The starting design is a 78-residue minibinder that rests a loop and parts of three helices against a nuclear transport factor 2 family protein from a Dehalococcoidia bacterium.

Target sequence: MSQDEDRIAMLRRLYEAFNRRDIDAVLPMLTEDIDWPNMMERTRAVGHDEVRAYWEYQFTQVSPNVEPVAFEIDEDRVLVAVHQVIRALDGSIRSNTHIAHAYAFDGPLIASMHVYANMDDAWAGED

Starting binder sequence: MLEEFLEFLEEAGKGFFYEEKVDFLREEFGDKVTDEEIDEMLKLYFKYKRTLHIKKDEEKAEEIFEEMYKLYLKIKNK

The predicted pose of the binder on its target:
Amino acid sequence: MSQDEDRIAMLRRLYEAFNRRDIDAVLPMLTEDIDWPNMMERTRAVGHDEVRAYWEYQFTQVSPNVEPVAFEIDEDRVLVAVHQVIRALDGSIRSNTHIAHAYAFDGPLIASMHVYANMDDAWAGED
Amino acid sequence: MLEEFLEFLEEAGKGFFYEEKVDFLREEFGDKVTDEEIDEMLKLYFKYKRTLHIKKDEEKAEEIFEEMYKLYLKIKNK
């Protein structure tokens, strides 16, 4: 299996684990110094402890579900078109959007993630 | 009024993205609120929510709630 195929397979597992709230399954996919977006507070979560804290807080507030729709490869980045549905804890829908995730890999592990409004912006973005 | 403040917090909490909360605060206070006050309110809001839901420290959460309420009244009464 190619490195690109391995990375895509890992990302599918990441979304599956996230959607079932299995933070412990996701953290080993991330570098020790992972740089992850905190979209709720408009900041970055850096390292496993901060990413865990961010996700734990998020799950006390909303019920997100993120489904990958398409994958595109840009060297050591994988760009993912996603369908994100965010429900309040009572089940009502708060957000239903199609956005893009850009994952930068360091070998077999994810080093950073950034969120863009769409795939075109993800292709153009490098920061 | 406390009831009005509780409704304010509930509505502020509906937006997922940070920018949605910023927009809500600007709509609620109009020209009365500064960017600095928006930042201060949202810092207190997230500190309150984490203290309540993660640390589960009700006494500390109540102190932060009162701090937010004082800021809310300060802005509202401009």

The binder's loop sets F16 among target M40, Q58, V62 and I86, and F17 against target M39. In helix 2, Y18 forms a backbone hydrogen bond with target M39, and E19 a salt bridge with target R42. Helix 3 gathers F46, K49, R50 and I54 around target Y57. All structures and outcomes here are predictions, with no experimental measurements behind them.

Q: With the starting design as the baseline, what do K14->I and R50->W do?

A: Predicted affinity falls sharply. In the baseline, K14 lies against target R94 and R50 pairs with target E41. The variant removes both positive charges and has no reliable pose, so neither replacement can be singled out.

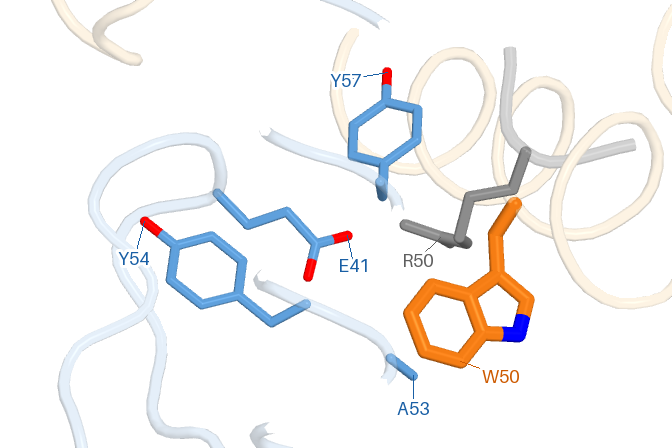
R50->W near target E41, A53, Y54 and Y57, with the old side chain gray, the new one orange and target residues blue. Only one of the repeated predictions is pictured each time, with dashes for its possible hydrogen bonds; some don't hold up in repeat predictions, and the text doesn't count them.

Q: How about F16->L with F17->Y in the loop?

A: The pair is predicted to weaken binding greatly. Leucine offers less surface to the largely nonpolar patch around target M40 and I86, while tyrosine adds a hydroxyl near target M39. Either could matter, but the variant's placement is uncertain.

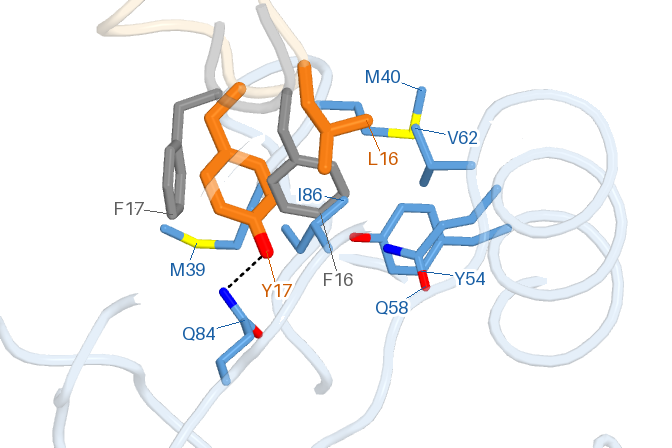
F16->L and F17->Y with target M39, M40, Q58, V62 and I86.

Q: What follows from K14->E and K49->I?

A: Predicted affinity falls. The long lysine chains lie against target R94 and Y57, respectively, and shorter residues may not reproduce that fit. Without a dependable pose, there is no evidence that the glutamate pairs with the arginine.

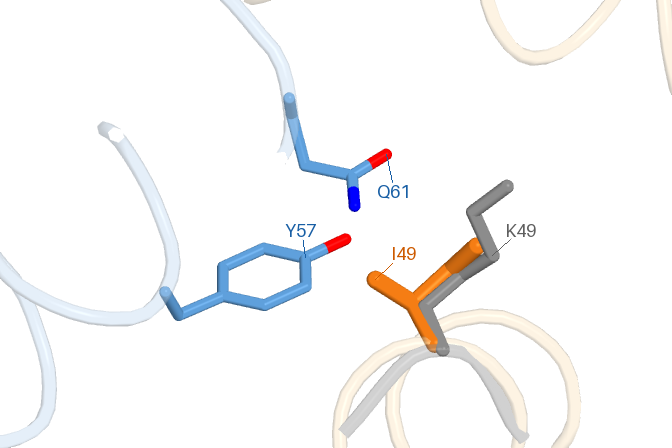
K49->I overlaid on the baseline pose, beside target Y57 and Q61.

Q: Suppose the replacements are F16->H and F46->K?

A: Predicted affinity drops steeply. F16 occupies the nonpolar patch, and F46 leans on target E41 and Y57. Polar or charged groups are costly to bury, a plausible explanation, although the new contacts cannot be trusted.

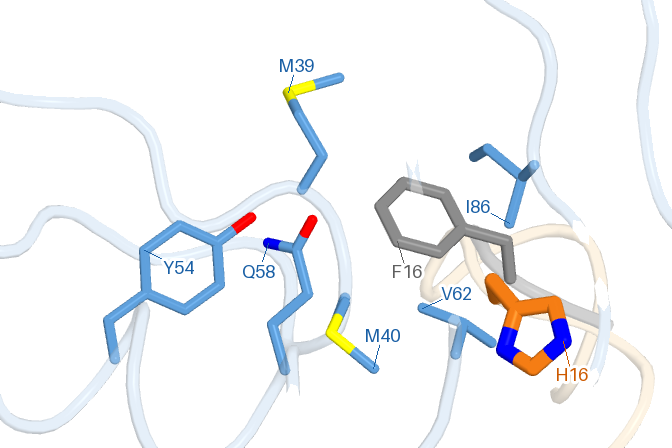
F16->H overlaid on the baseline pose, among target M40, Q58, V62 and I86.

Q: Where do F16->Y and E19->W lead?

A: They are predicted to weaken binding severely, and no clear pose emerges. Tryptophan cannot keep the salt bridge to target R42, and tyrosine's hydroxyl may fit poorly where F16 sits.

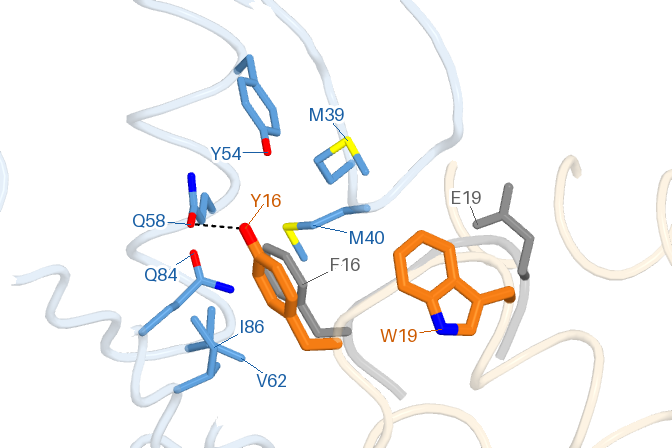
F16->Y and E19->W with target M39, M40, Q58, V62 and I86.

Q: What happens with G13->D and H53->Y?

A: Predicted affinity rises, and this variant becomes the baseline. Where glycine has no lasting contact, D13 makes a hydrogen bond through its backbone to target R94. Binder position 53 only grazes target T60 and Q61, before and after, while K49 gains a hydrogen bond to target Q61. The new bonds may explain the gain, but the credit cannot be divided.

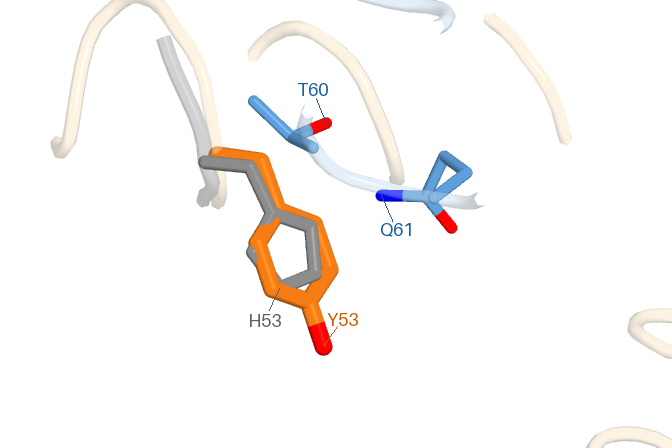
H53->Y beside target T60 and Q61.

Q: How does this baseline respond to F46->Y and R50->W?

A: Predicted affinity falls. Y46 adds a hydrogen bond to the backbone of target M40. W50, however, meets target A53 while giving up arginine's contacts with target E41 and Y57. Elsewhere, F17 reaches target I86 and K49 loses its bond to target Q61. The losses seem to outweigh the gains.

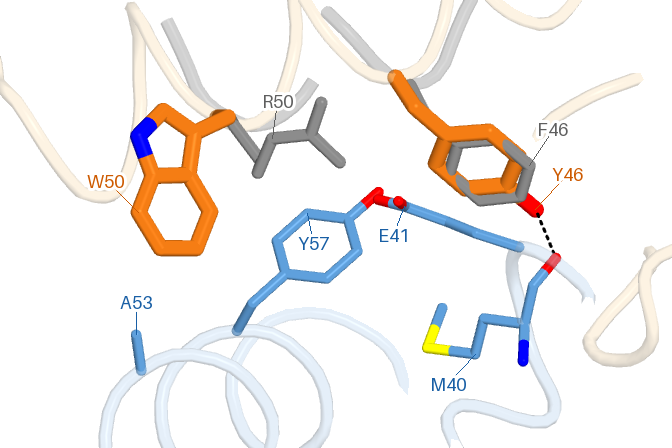
F46->Y and R50->W with target M40, E41, A53 and Y57.

Q: Back in the loop, what about F16->L with F17->V?

A: This is predicted to weaken binding greatly. L16 touches target I86 and R94 but lacks the ring's contacts with target M40, Q58 and V62. V17 scarcely reaches target M39, and K14 leaves target R94. The smaller side chains probably underfill this surface.

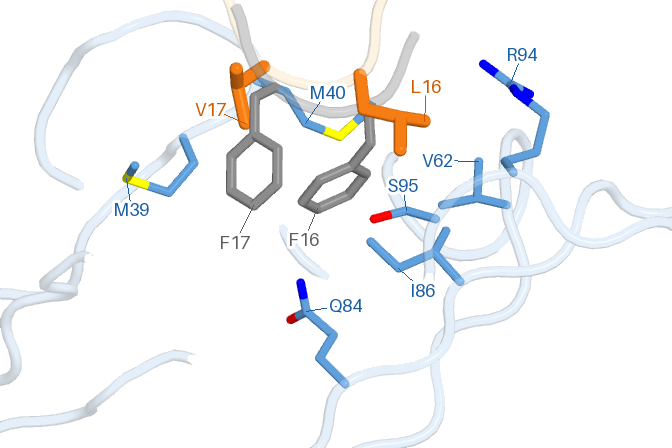
F16->L and F17->V with target M39, M40, V62, I86 and R94.

Q: What is the effect of D13->H and R50->D?

A: Predicted affinity falls a long way. Neither new residue holds a steady contact, so their links to target R94, E41 and Y57 disappear. The binder also shifts: F16 trades target I86 for Y54, K14 leaves target R94, and F46 leaves target Y57.

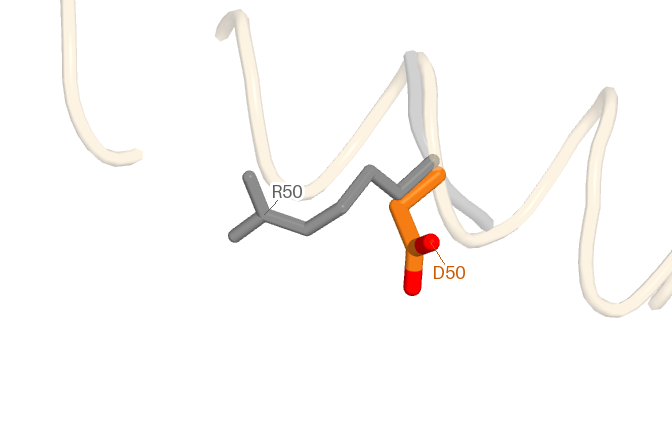
R50->D with the old binder overlaid on the new pose and no target residue close enough to draw.

Q: And R50->E alone?

A: Predicted affinity plunges, and the pose is unresolved. A negative side chain replaces the positive partner of target E41, so repulsion is a likely cause, consistent with the aspartate variant.

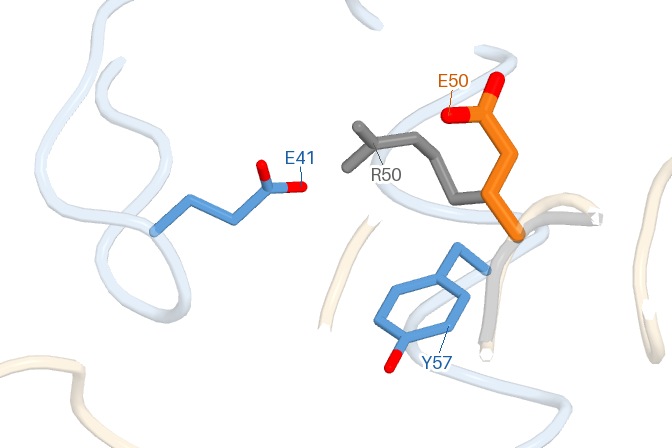
R50->E overlaid on the baseline pose, near target E41 and Y57.

Q: What do Y18->E and Y53->F bring?

A: They are predicted to weaken binding markedly, leaving no convincing pose. Y18 lies across target M40, E41 and R42, whereas binder Y53 only skims the surface. That makes the loss of the Y18 ring the likelier cause, though it is not isolated.

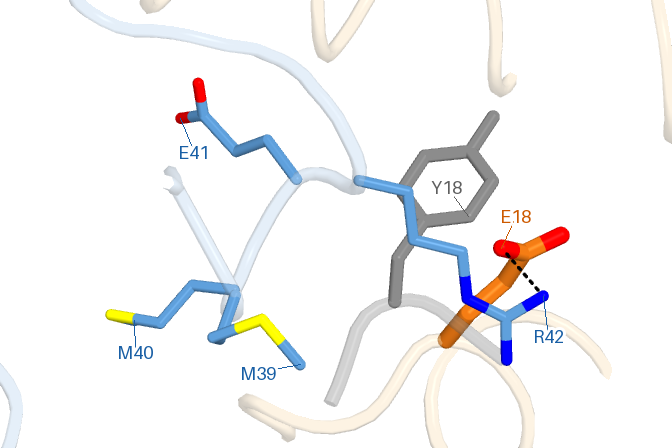
Y18->E beside target M39, M40, E41 and R42.

Q: How does K49->R fare?

A: Predicted affinity falls sharply despite the conserved charge. Lysine lies along target Y57 and hydrogen-bonds to target Q61. Arginine's broader tip may not suit that space, but there is no trustworthy pose to confirm it.

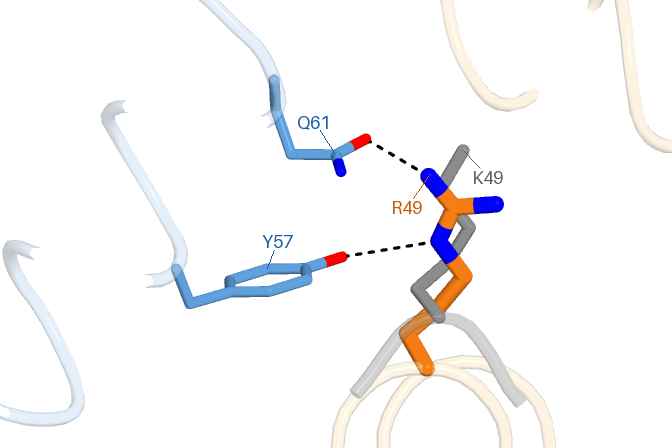
K49->R beside target Y57 and Q61.

Q: What does R50->W do by itself?

A: It is predicted to strengthen binding, and it joins the baseline. Tryptophan exchanges the salt bridge with target E41 for a hydrogen bond, keeps contact with target Y57 and extends to target A53 and Y54. Its ring appears to supply both a donor and a broad nonpolar face. The earlier losses involving W50 thus seem to depend on the residues accompanying it.

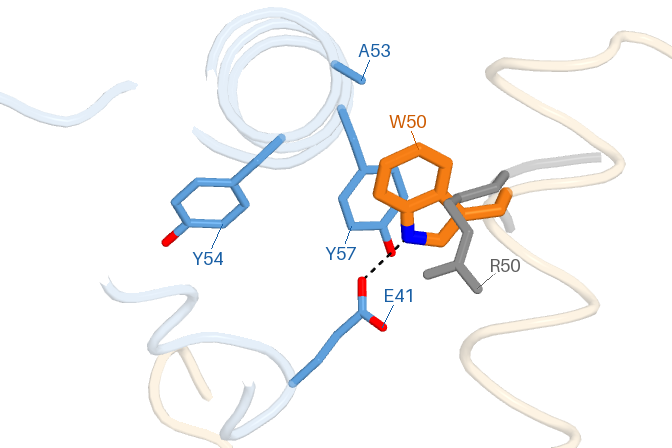
R50->W among target E41, A53, Y54 and Y57.

Q: What if Y18->E is combined with W50->R?

A: Predicted affinity drops heavily, and the binder cannot be placed with confidence. Restoring arginine undoes the previous gain. Glutamate again removes the Y18 ring and may bring an unfavorable charge near target E41.

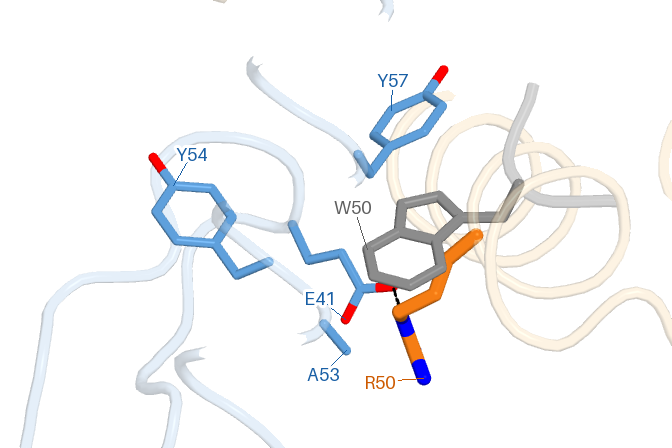
W50->R among target E41, A53, Y54 and Y57.

Q: What comes of A12->L with F46->Y?

A: Predicted affinity rises greatly, and both replacements enter the baseline. Y46 retains phenylalanine's contacts with target M40, E41 and Y57 and adds a hydrogen bond to the backbone of target M40. Binder position 12 has no stable target contact before or after.

It is tempting to credit the new bond, yet this variant differs from the unsuccessful F46->Y, R50->W variant only by L12. Leucine therefore makes the difference in this setting. The contacts do not explain why; perhaps it steadies the binder's own fold.

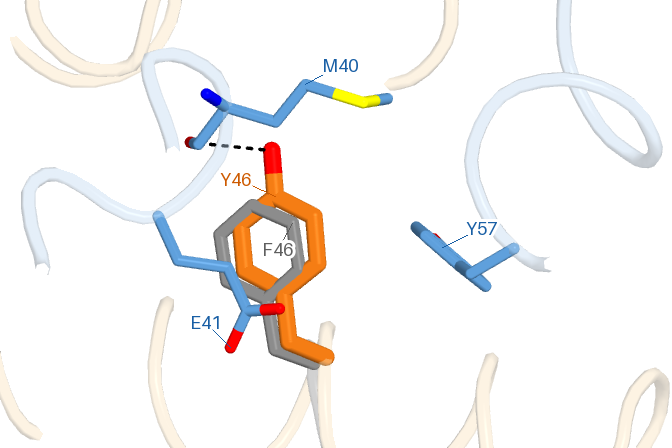
F46->Y beside target M40, E41 and Y57.

Q: On this baseline, what does K49->R do?

A: It is again predicted to weaken binding greatly, with no reliable pose. The same result in two backgrounds suggests that lysine's fit against target Y57 and Q61 depends on shape as well as charge.

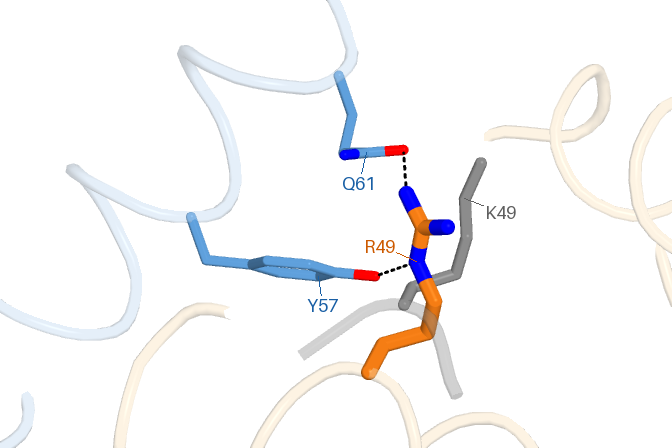
K49->R beside target Y57 and Q61.

The best design overall carries A12->L, G13->D, F46->Y, R50->W and H53->Y. Its predicted affinity is far above that of the start, and its confidently modelled interface also includes a salt bridge from binder D39 to target R42.

Final binder sequence: MLEEFLEFLEELDKGFFYEEKVDFLREEFGDKVTDEEIDEMLKLYYKYKWTLYIKKDEEKAEEIFEEMYKLYLKIKNK

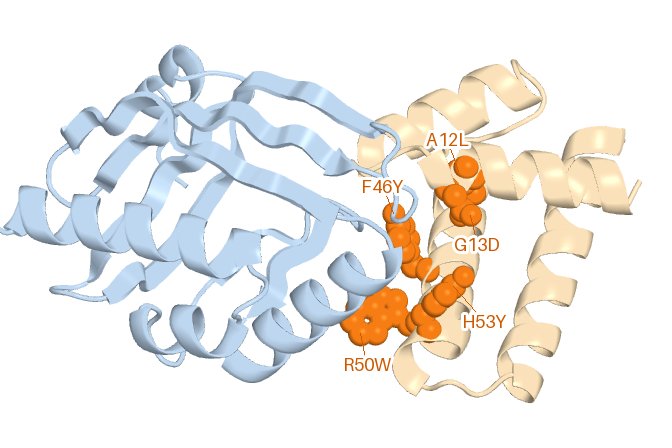
The final complex, with the target pale blue, the binder pale orange and side chains that differ from the start as orange spheres.

Against this target, the predictions favor aromatic contacts bordered by well-placed polar groups. They favor phenylalanines at binder positions 16 and 17, covering the patch around target M39, M40, V62 and I86, and tyrosine at 18, lying along target M39 to R42. Acidic E19 and D39 complement target R42, while D13 and K14 meet target R94.

Around target Y57, they favor lysine at binder position 49 and tryptophan at 50, with an aromatic ring at 46. Tyrosine at 46 is supported only together with leucine at 12, a residue with no steady target contact. They disfavor an acid at 50 and arginine at 49. On the less direct evidence of paired replacements, they also disfavor smaller or more polar residues at 16, glutamate at 18 and the loss of lysine at 14.